The target is the Fe(3+)-transporting ATPase from Paenibacillaceae.

Target sequence: MGEIRVANVTKFYGGERRADVKALDCVSLRWQEGESLALMGGSGSGKSTLARLILGLERPDTGDIRLDGISLAGLRFRAWRPYRKVLQGVFQDASGTLNPRLSAYRNMEEALLNLTHMTRRERRREIDGLMERFHLDRDLLRVPVRELSGGQQRRLSLIRALSVRPRYLVLDEVLSGLDTVSADAVLATLADYRDSYGCSYLLITHDAYNAYRLADRCLLLEGGRLAAEATRLERMQAAVRT

Starting binder: MSKKEEELEALFAEIQDLITAAQRKVYARGFKDKAEQREAERLAAMFHRLMQFDSVKLFRELVKDLKELGKQ

This is the structural model for those sequences.
């Protein structure tokens, strides 16, 4: 059984004119395969910084991040390249994640072309199957990306990441700005996908209700430090009060 | 290692450093400015391209875009 382990990770963003800013301060956590986590905290708590470090987009200043015992912190592009298939990320900005010069289909297909050995027929089948599971009309695949709603763009970004069949998916504020009905639909589909095909989620959110819907555990990040771990029941109680 | 792979290695390392530099500016200003929110959204789009592509042309474009972002 696989895992992602963050061990004593610190990240500084201290500016040239400012005192050192610890975006993360000796953070440790364990994300086991088969487990979905929520990472909560306010703006500036370090949640997105941790996401970028796990995904290899930046390097930690100290500490290490390991996937199945293999360090990701010192990974060169050649070694990091195959981990993009194992470990995918979807970020908050749906309007900027799709290439407006390409059809929706081509936007979905690019990850498959770069990260898998699927044939053209296999790529079409995978994309069509995910469109159906996410309740999107396949006719949308021919539509220019700029004509898609925010909710449609979010679902397509998720489909693109899931199409390579990752073991782990980091979801960085992907529900922010959606109305409650749209957010519930995305959460339900993600839960159904996990139950049907597997995939371990790390949901980064400030919304306890969304964390309750998707995650097995909730971790609270405050001032760049892990402050608390909440059970599912504690998340339900917090969501009711707020 | 091919010349393409060597260039991708160098560009990847530079992109990681530029992302950290861009994030330093975001942290120096705080998180309340709407202009900084749009900057974070642009960075997220760049992260996505990095996660999905490995062409030299696209990595050079990312370096250019990240450097331009850092000048603002």
């Amino acid at each position: 059984m696989g895992e992602i382990r963050v061990a004593n990770v610190t990240k500084f963003y201290g500016g040239e004119r400012r005192a050192d800013v610890k975006a993360l301060d000796c953070v440790s956590l364990r994300w086991q395969e088969g487990e979905s986590l929520a990472l909560m905290g306010g703006s500036g708590s370090g949640k997105s910084t941790l996401a970028r470090l796990i995904l290899g987009l930046e390097r930690p200043d100290t500490g290490d991040i390991r996937l199945d015992g293999i360090s990701l912190a010192g990974l060169r592009f050649r070694a990091w390249r195959p981990y993009r298939k194992v470990l995918q990320g979807v970020f908050q900005d749906a309007s900027g994640t799709l290439n407006p010069r390409l059809s929706a289909y081509r936007n979905m297909e690019e990850a498959l072309l770069n990260l898998t050995h699927m044939t053209r027929r296999e790529r079409r089948r995978e994309i069509d199957g995910l469109m159906e599971r996410f309740h999107l009309d396949r006719d949308l695949l021919r539509v220019p990306v700029r004509e898609l709603s925010g909710g449609q763009q979010r679902r397509l970004s998720l489909i693109r990441a899931l199409s390579v069949r990752p073991r782990y998916l980091v979801l960085d504020e992907v529900l922010s700005g959606l109305d409650t009905v749209s957010a519930d639909a995305v959460l339900a589909t993600l839960a159904d996908y996990r139950d049907s095909y597997g995939c371990s989620y790390l949901l980064i959110t400030h919304d306890a209700y969304n964390a309750y819907r998707l995650a097995d555990r909730c971790l609270l990040l405050e001032g760049g430090r892990l402050a608390a771990e909440a059970t599912r029941l504690e998340r339900m109680q917090a969501a009711v009060r707020t | 290692m091919s010349k393409k792979e060597e260039e991708l290695e160098a560009l990847f390392a530079e992109i990681q450093d530029l992302i950290t530099a861009a994030q330093r500016k975001v942290y120096a200003r705080g998180f309340k400015d709407k202009a900084e929110q749009r900057e974070a959204e642009r960075l997220a789009a760049m992260f996505h391209r990095l996660m999905q592509f490995d062409s030299v042309k696209l990595f050079r474009e990312l370096v250019k875009d990240l450097k331009e972002l850092g000048k603002q």

All structures and effects on binding described here are a prediction model's estimates, presumably sensible but not measured.

## Design 1: Q16W and D54E

With Q16W and D54E, predicted affinity was far lower. In the binder's first helix, Gln16 had hydrogen-bonded to target Arg59 and the Gly56 backbone. Tryptophan only packed there, and the binder shifted, losing its Asp17 salt bridge to Arg59. Glu54, in the loop after helix 2, kept the bridges to target Arg81 and Arg84, making position 16 the likelier culprit.

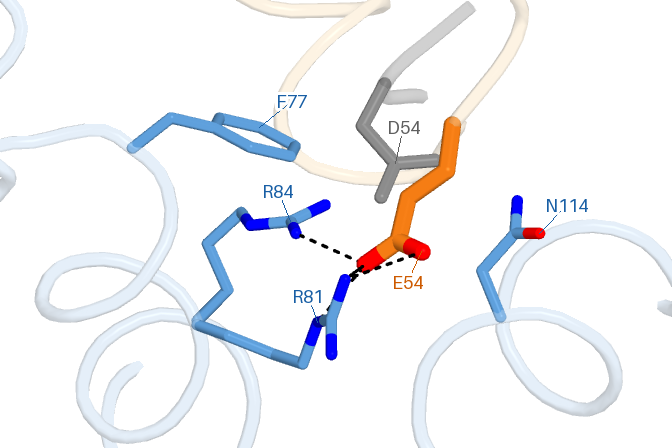
D54E beside target Phe77, Arg81, Arg84 and Asn114, with the old side chain gray, the new one orange and target residues blue. Each close-up shows one of several predicted models, with close polar atoms joined by dashes; a bond that most other predictions lack is treated as absent in the text.

## Design 2: T20S and R24K

Swapping in T20S and R24K on helix 1 left the ranking about level, and the starting binder remained the parent. Serine kept threonine's hydrogen bonds to target Lys11 and Glu58 while giving up its packing, so the hydroxyl may be what counts. Lys24 lay against target Tyr13, as arginine had, and added a bond to the Gly14 backbone.

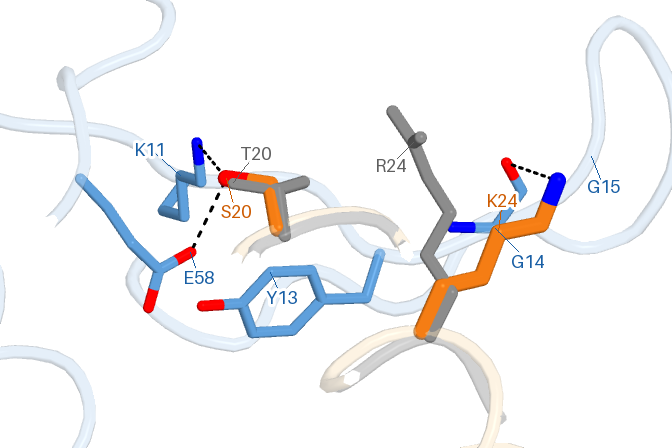
T20S and R24K near target Lys11, Tyr13, Gly14 and Glu58.

## Design 3: M1V and F47N

M1V with F47N made no real difference to predicted affinity. At the binder's N-terminus, valine lost methionine's contact with target Arg78. On helix 2, Asn47 still touched target Leu57 and Phe91 but no longer Arg52. Neither large side chain seemed essential.

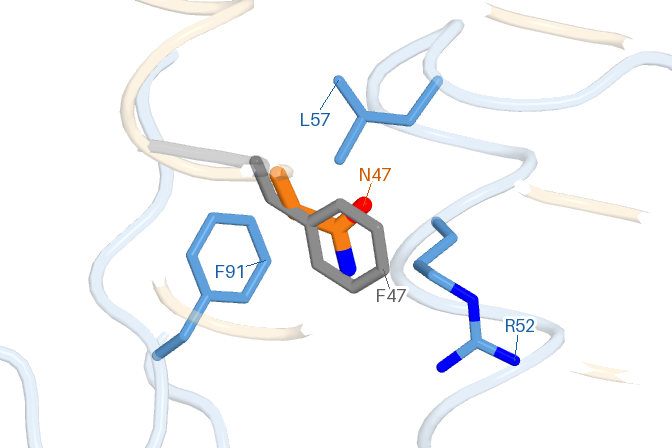
F47N with target Arg52, Leu57 and Phe91.

## Design 4: Q23F and E41R

Q23F and E41R gave a better predicted binder, which became the parent. On helix 1, Phe23 gave up glutamine's hydrogen bond to target Arg52 but still packed against it and Tyr13, both good partners for an aromatic ring. On helix 2, Arg41 removed a negative charge from beside target Asp93. Binder Glu36 also picked up bonds to target Thr49 and Arg52. Either swap could account for the gain.

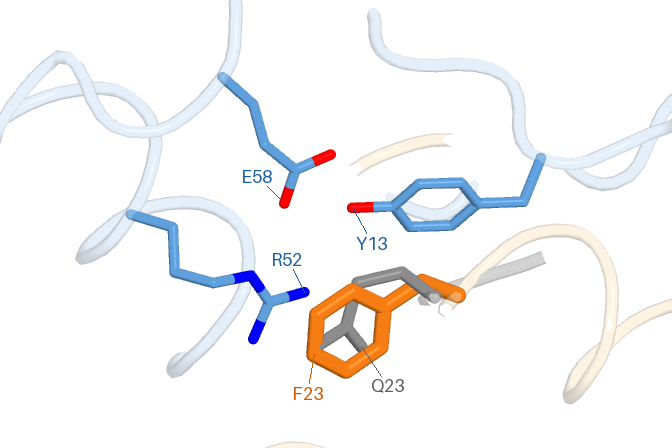
Q23F among target Tyr13, Arg52 and Glu58.

## Design 5: E36A and L50F

The design carrying E36A and L50F, both on helix 2, ranked about even with the parent. Ala36 lost those new bonds, and Phe50 lost leucine's packing on target Leu57 and Trp80 and its backbone bond to Arg84. The binder shifted, and fresh contacts, including a salt bridge from its Glu5 to target Arg81, may have compensated.

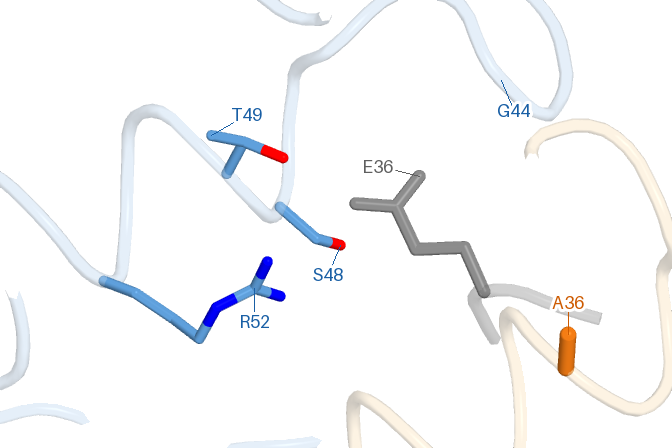
E36A opposite target Thr49 and Arg52.

## Design 6: Q16H and F47D

Q16H plus F47D ranked far lower. The model could not place this binder reliably, so its contacts are unknown. Histidine may have failed to reproduce Gln16's hydrogen bonds, or aspartate may have been costly to bury against target Leu57 and Phe91.

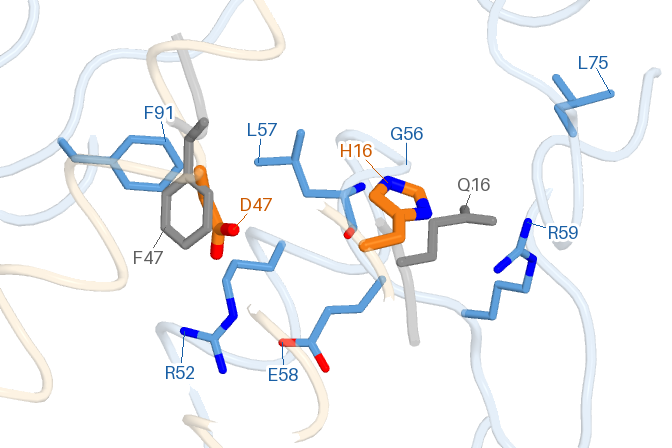
Q16H and F47D with target Gly56, Leu57, Arg59 and Phe91.

## Design 7: F23D and M51Y

Predicted affinity fell sharply with F23D and M51Y. Asp23 formed a salt bridge with target Arg52, but also brought its charge close to Glu58. On helix 2, Met51 had nestled among target Leu55, Leu57, Trp80 and Phe91. The stiffer tyrosine bonded to the Leu55 backbone but lost Phe91. Repulsion, poorer fit or both may have outweighed the new bonds.

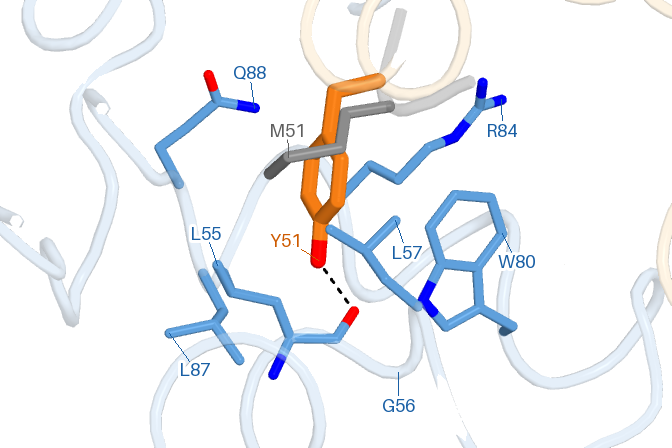
M51Y among target Leu55, Leu57, Trp80, Arg84 and Gln88.

## Design 8: F23S and F53W

F23S and F53W made a poorer predicted binder. Ser23 hydrogen-bonded to target Arg52 but no longer packed on it or Tyr13. At the end of helix 2, Trp53 repeated phenylalanine's contacts with target Arg84, Glu110 and Asn114. The lost packing at 23 seems the simpler explanation, though the swaps were not separated.

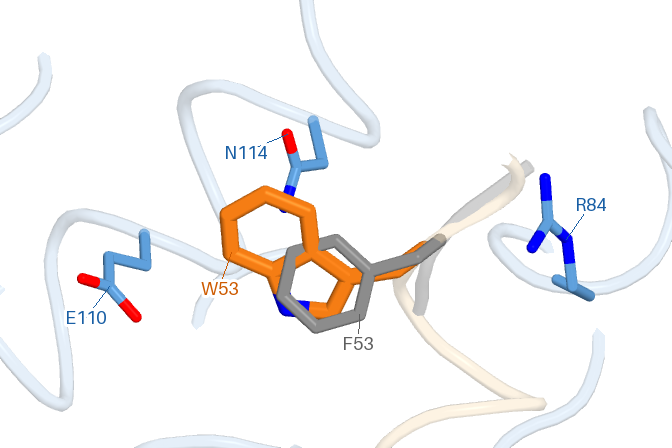
F53W beside target Arg84, Glu110 and Asn114.

## Design 9: F47L and Q52N

The helix 2 swaps F47L and Q52N left predicted affinity essentially unchanged. Leu47 let go of target Arg52 but stayed on Leu57 and Phe91. Binder Asn52 kept glutamine's hydrogen bond to target Gln88, and its backbone bonded to Asn114. The shorter amide apparently served as well.

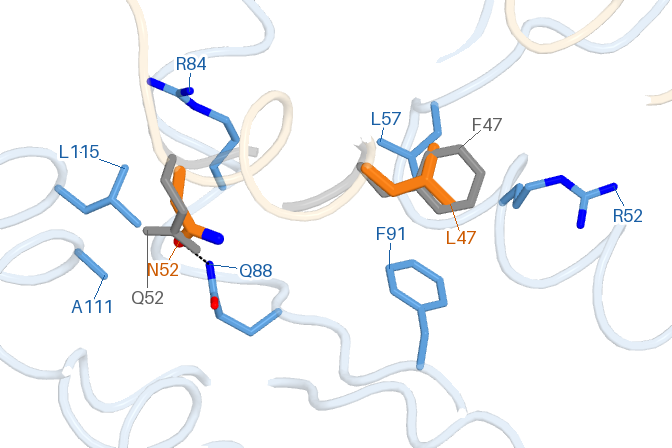
Q52N and F47L with target Leu57, Gln88 and Phe91.

## Design 10: Q16D and K32E

With Q16D and K32E, the design ranked far below the parent. Position 32, in the loop after helix 1, had no lasting target contact either way. Asp16 gained a salt bridge to target Arg59 but lost the bond to the Gly56 backbone, and the binder shifted, breaking Asp17's bridge. Glutamine's length and ability to donate a hydrogen bond probably matter here, which would fit the tryptophan and histidine results too.

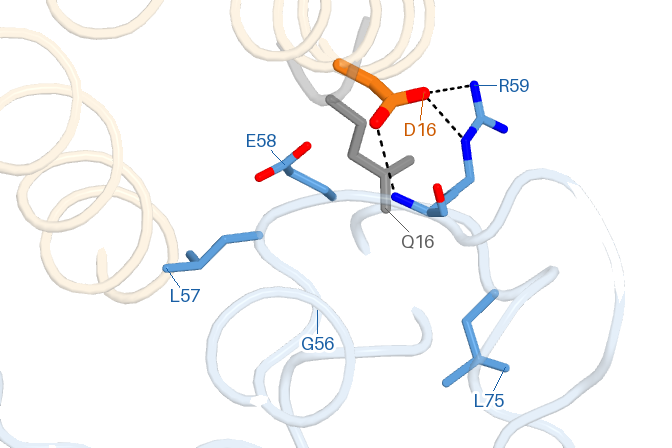
Q16D near target Gly56, Glu58 and Arg59.

## Design 11: L8F and A44D

L8F together with A44D lowered predicted affinity. On helix 1, Phe8 packed on target Phe77 as leucine had. On helix 2, Ala44 had only grazed target Thr97. Aspartate bridged to Arg52, but sat against Phe91 and near the target's Asp172, an uncomfortable setting for a carboxylate that may explain the drop.

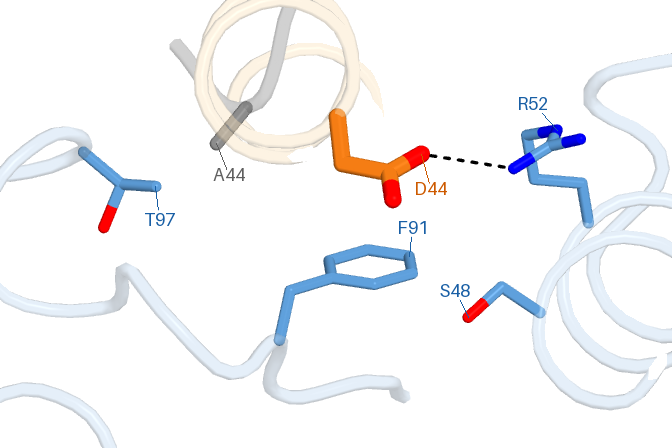
A44D with target Arg52, Phe91 and Thr97.

## Design 12: R41S and F47V

R41S and F47V produced a comparable predicted binder. Ser41 traded contact with target Asp93 for a bond to the Gln92 backbone, while Val47 only brushed Leu57. The binder moved and its Arg42 bridged to Asp93, perhaps standing in for Arg41.

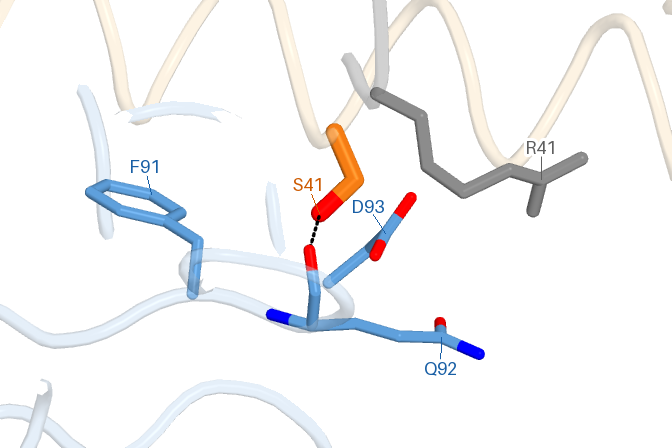
R41S beside target Phe91, Gln92 and Asp93.

## Design 13: F47L and D54E

Combining F47L with D54E gave a lower ranking. Leu47 kept all of phenylalanine's partners, and Glu54 kept the bridges to target Arg81 and Arg84. Binder Glu36 lost its bonds, but it had also done so in designs that held level, so the contacts offer no clear explanation.

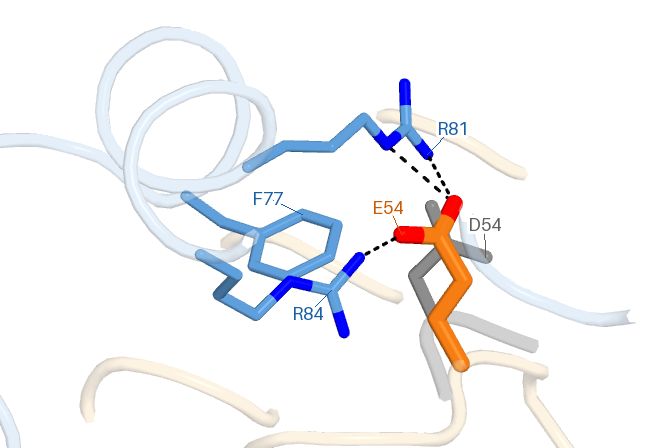
D54E with target Phe77, Arg81 and Arg84.

## Design 14: F12L and R24M

The helix 1 swaps F12L and R24M yielded a far poorer predicted binder, with no dependable placement on the target. Binder Phe12 had packed against target Arg76, Phe77 and Trp80, whereas Arg24 had only skimmed the surface around Tyr13. Losing the ring from that aromatic cluster is the more plausible cause, though unproven.

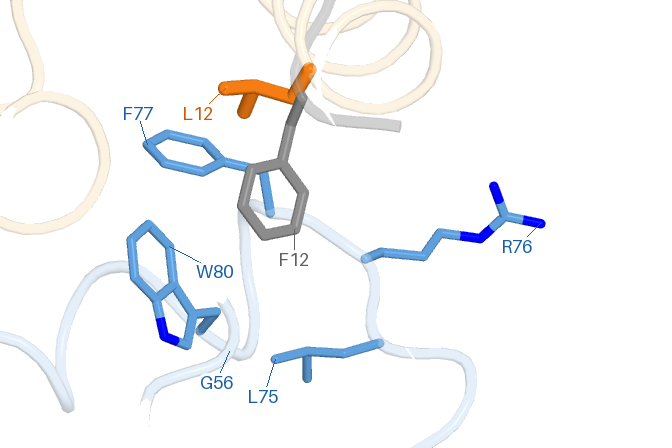
F12L, laid onto the parent's pose, near target Arg76, Phe77 and Trp80.

## Design 15: F53H and D54E

With F53H and D54E, predicted affinity was higher, and both swaps were kept. Phe53 had rested against target Glu110 and Asn114, and histidine hydrogen-bonded to both, plausibly a better match for this polar patch. Glu54 retained both salt bridges as the binder shifted, bringing helix 2 into new contacts with target Phe91, Gly96 and Thr97. Since D54E had also appeared in two poorer designs, histidine may be the main contributor, but it was never tested alone.

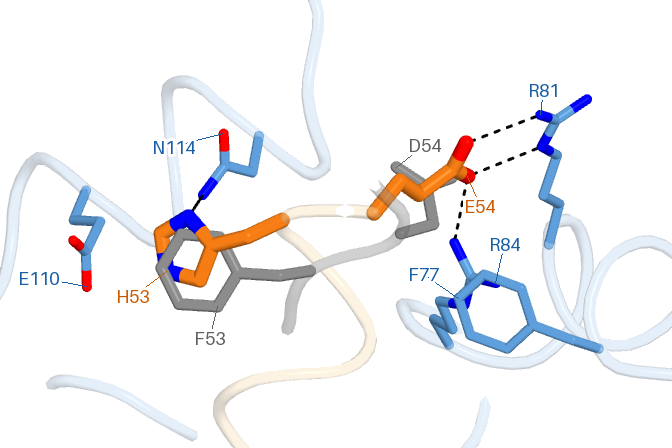
D54E and F53H with target Arg81, Arg84, Glu110 and Asn114.

## The resulting binder

Design 15 was the best overall. Carrying Q23F, E41R, F53H and D54E, it ranked far above the start, with a confidently modelled interface in which Arg41 formed a salt bridge to target Asp93.

Final sequence: MSKKEEELEALFAEIQDLITAAFRKVYARGFKDKAEQREARRLAAMFHRLMQHESVKLFRELVKDLKELGKQ

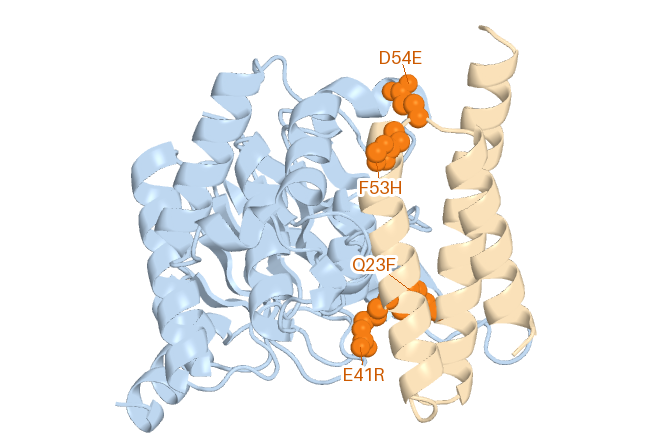
The final complex, with the target pale blue, the binder pale orange and side chains that differ from the start as orange spheres.

## What this target wants

Allowing for the swaps having come in pairs, the predictions favor three features on helix 1: phenylalanine at 12 against target Phe77 and Trp80, glutamine at 16 bonding to Gly56 and Arg59, and an aromatic ring at 23 against Tyr13 and Arg52. A hydroxyl at 20 suits target Lys11 and Glu58, while the binder's Glu5, Glu9 and Asp17 pair with target arginines.

Along helix 2 and the following loop, they favor a positive or neutral residue at 41 near target Asp93, flexible methionine at 51 against Trp80, histidine at 53 for Glu110 and Asn114, and an acid at 54 for Arg81 and Arg84. Position 47 tolerated several uncharged side chains.

The predictions argue against replacing binder Gln16, shrinking Phe12 or Phe23, and putting aspartate at 23, 44 or 47. A new salt bridge to a target arginine was not enough when it cost a backbone hydrogen bond or placed the acid near another negative charge.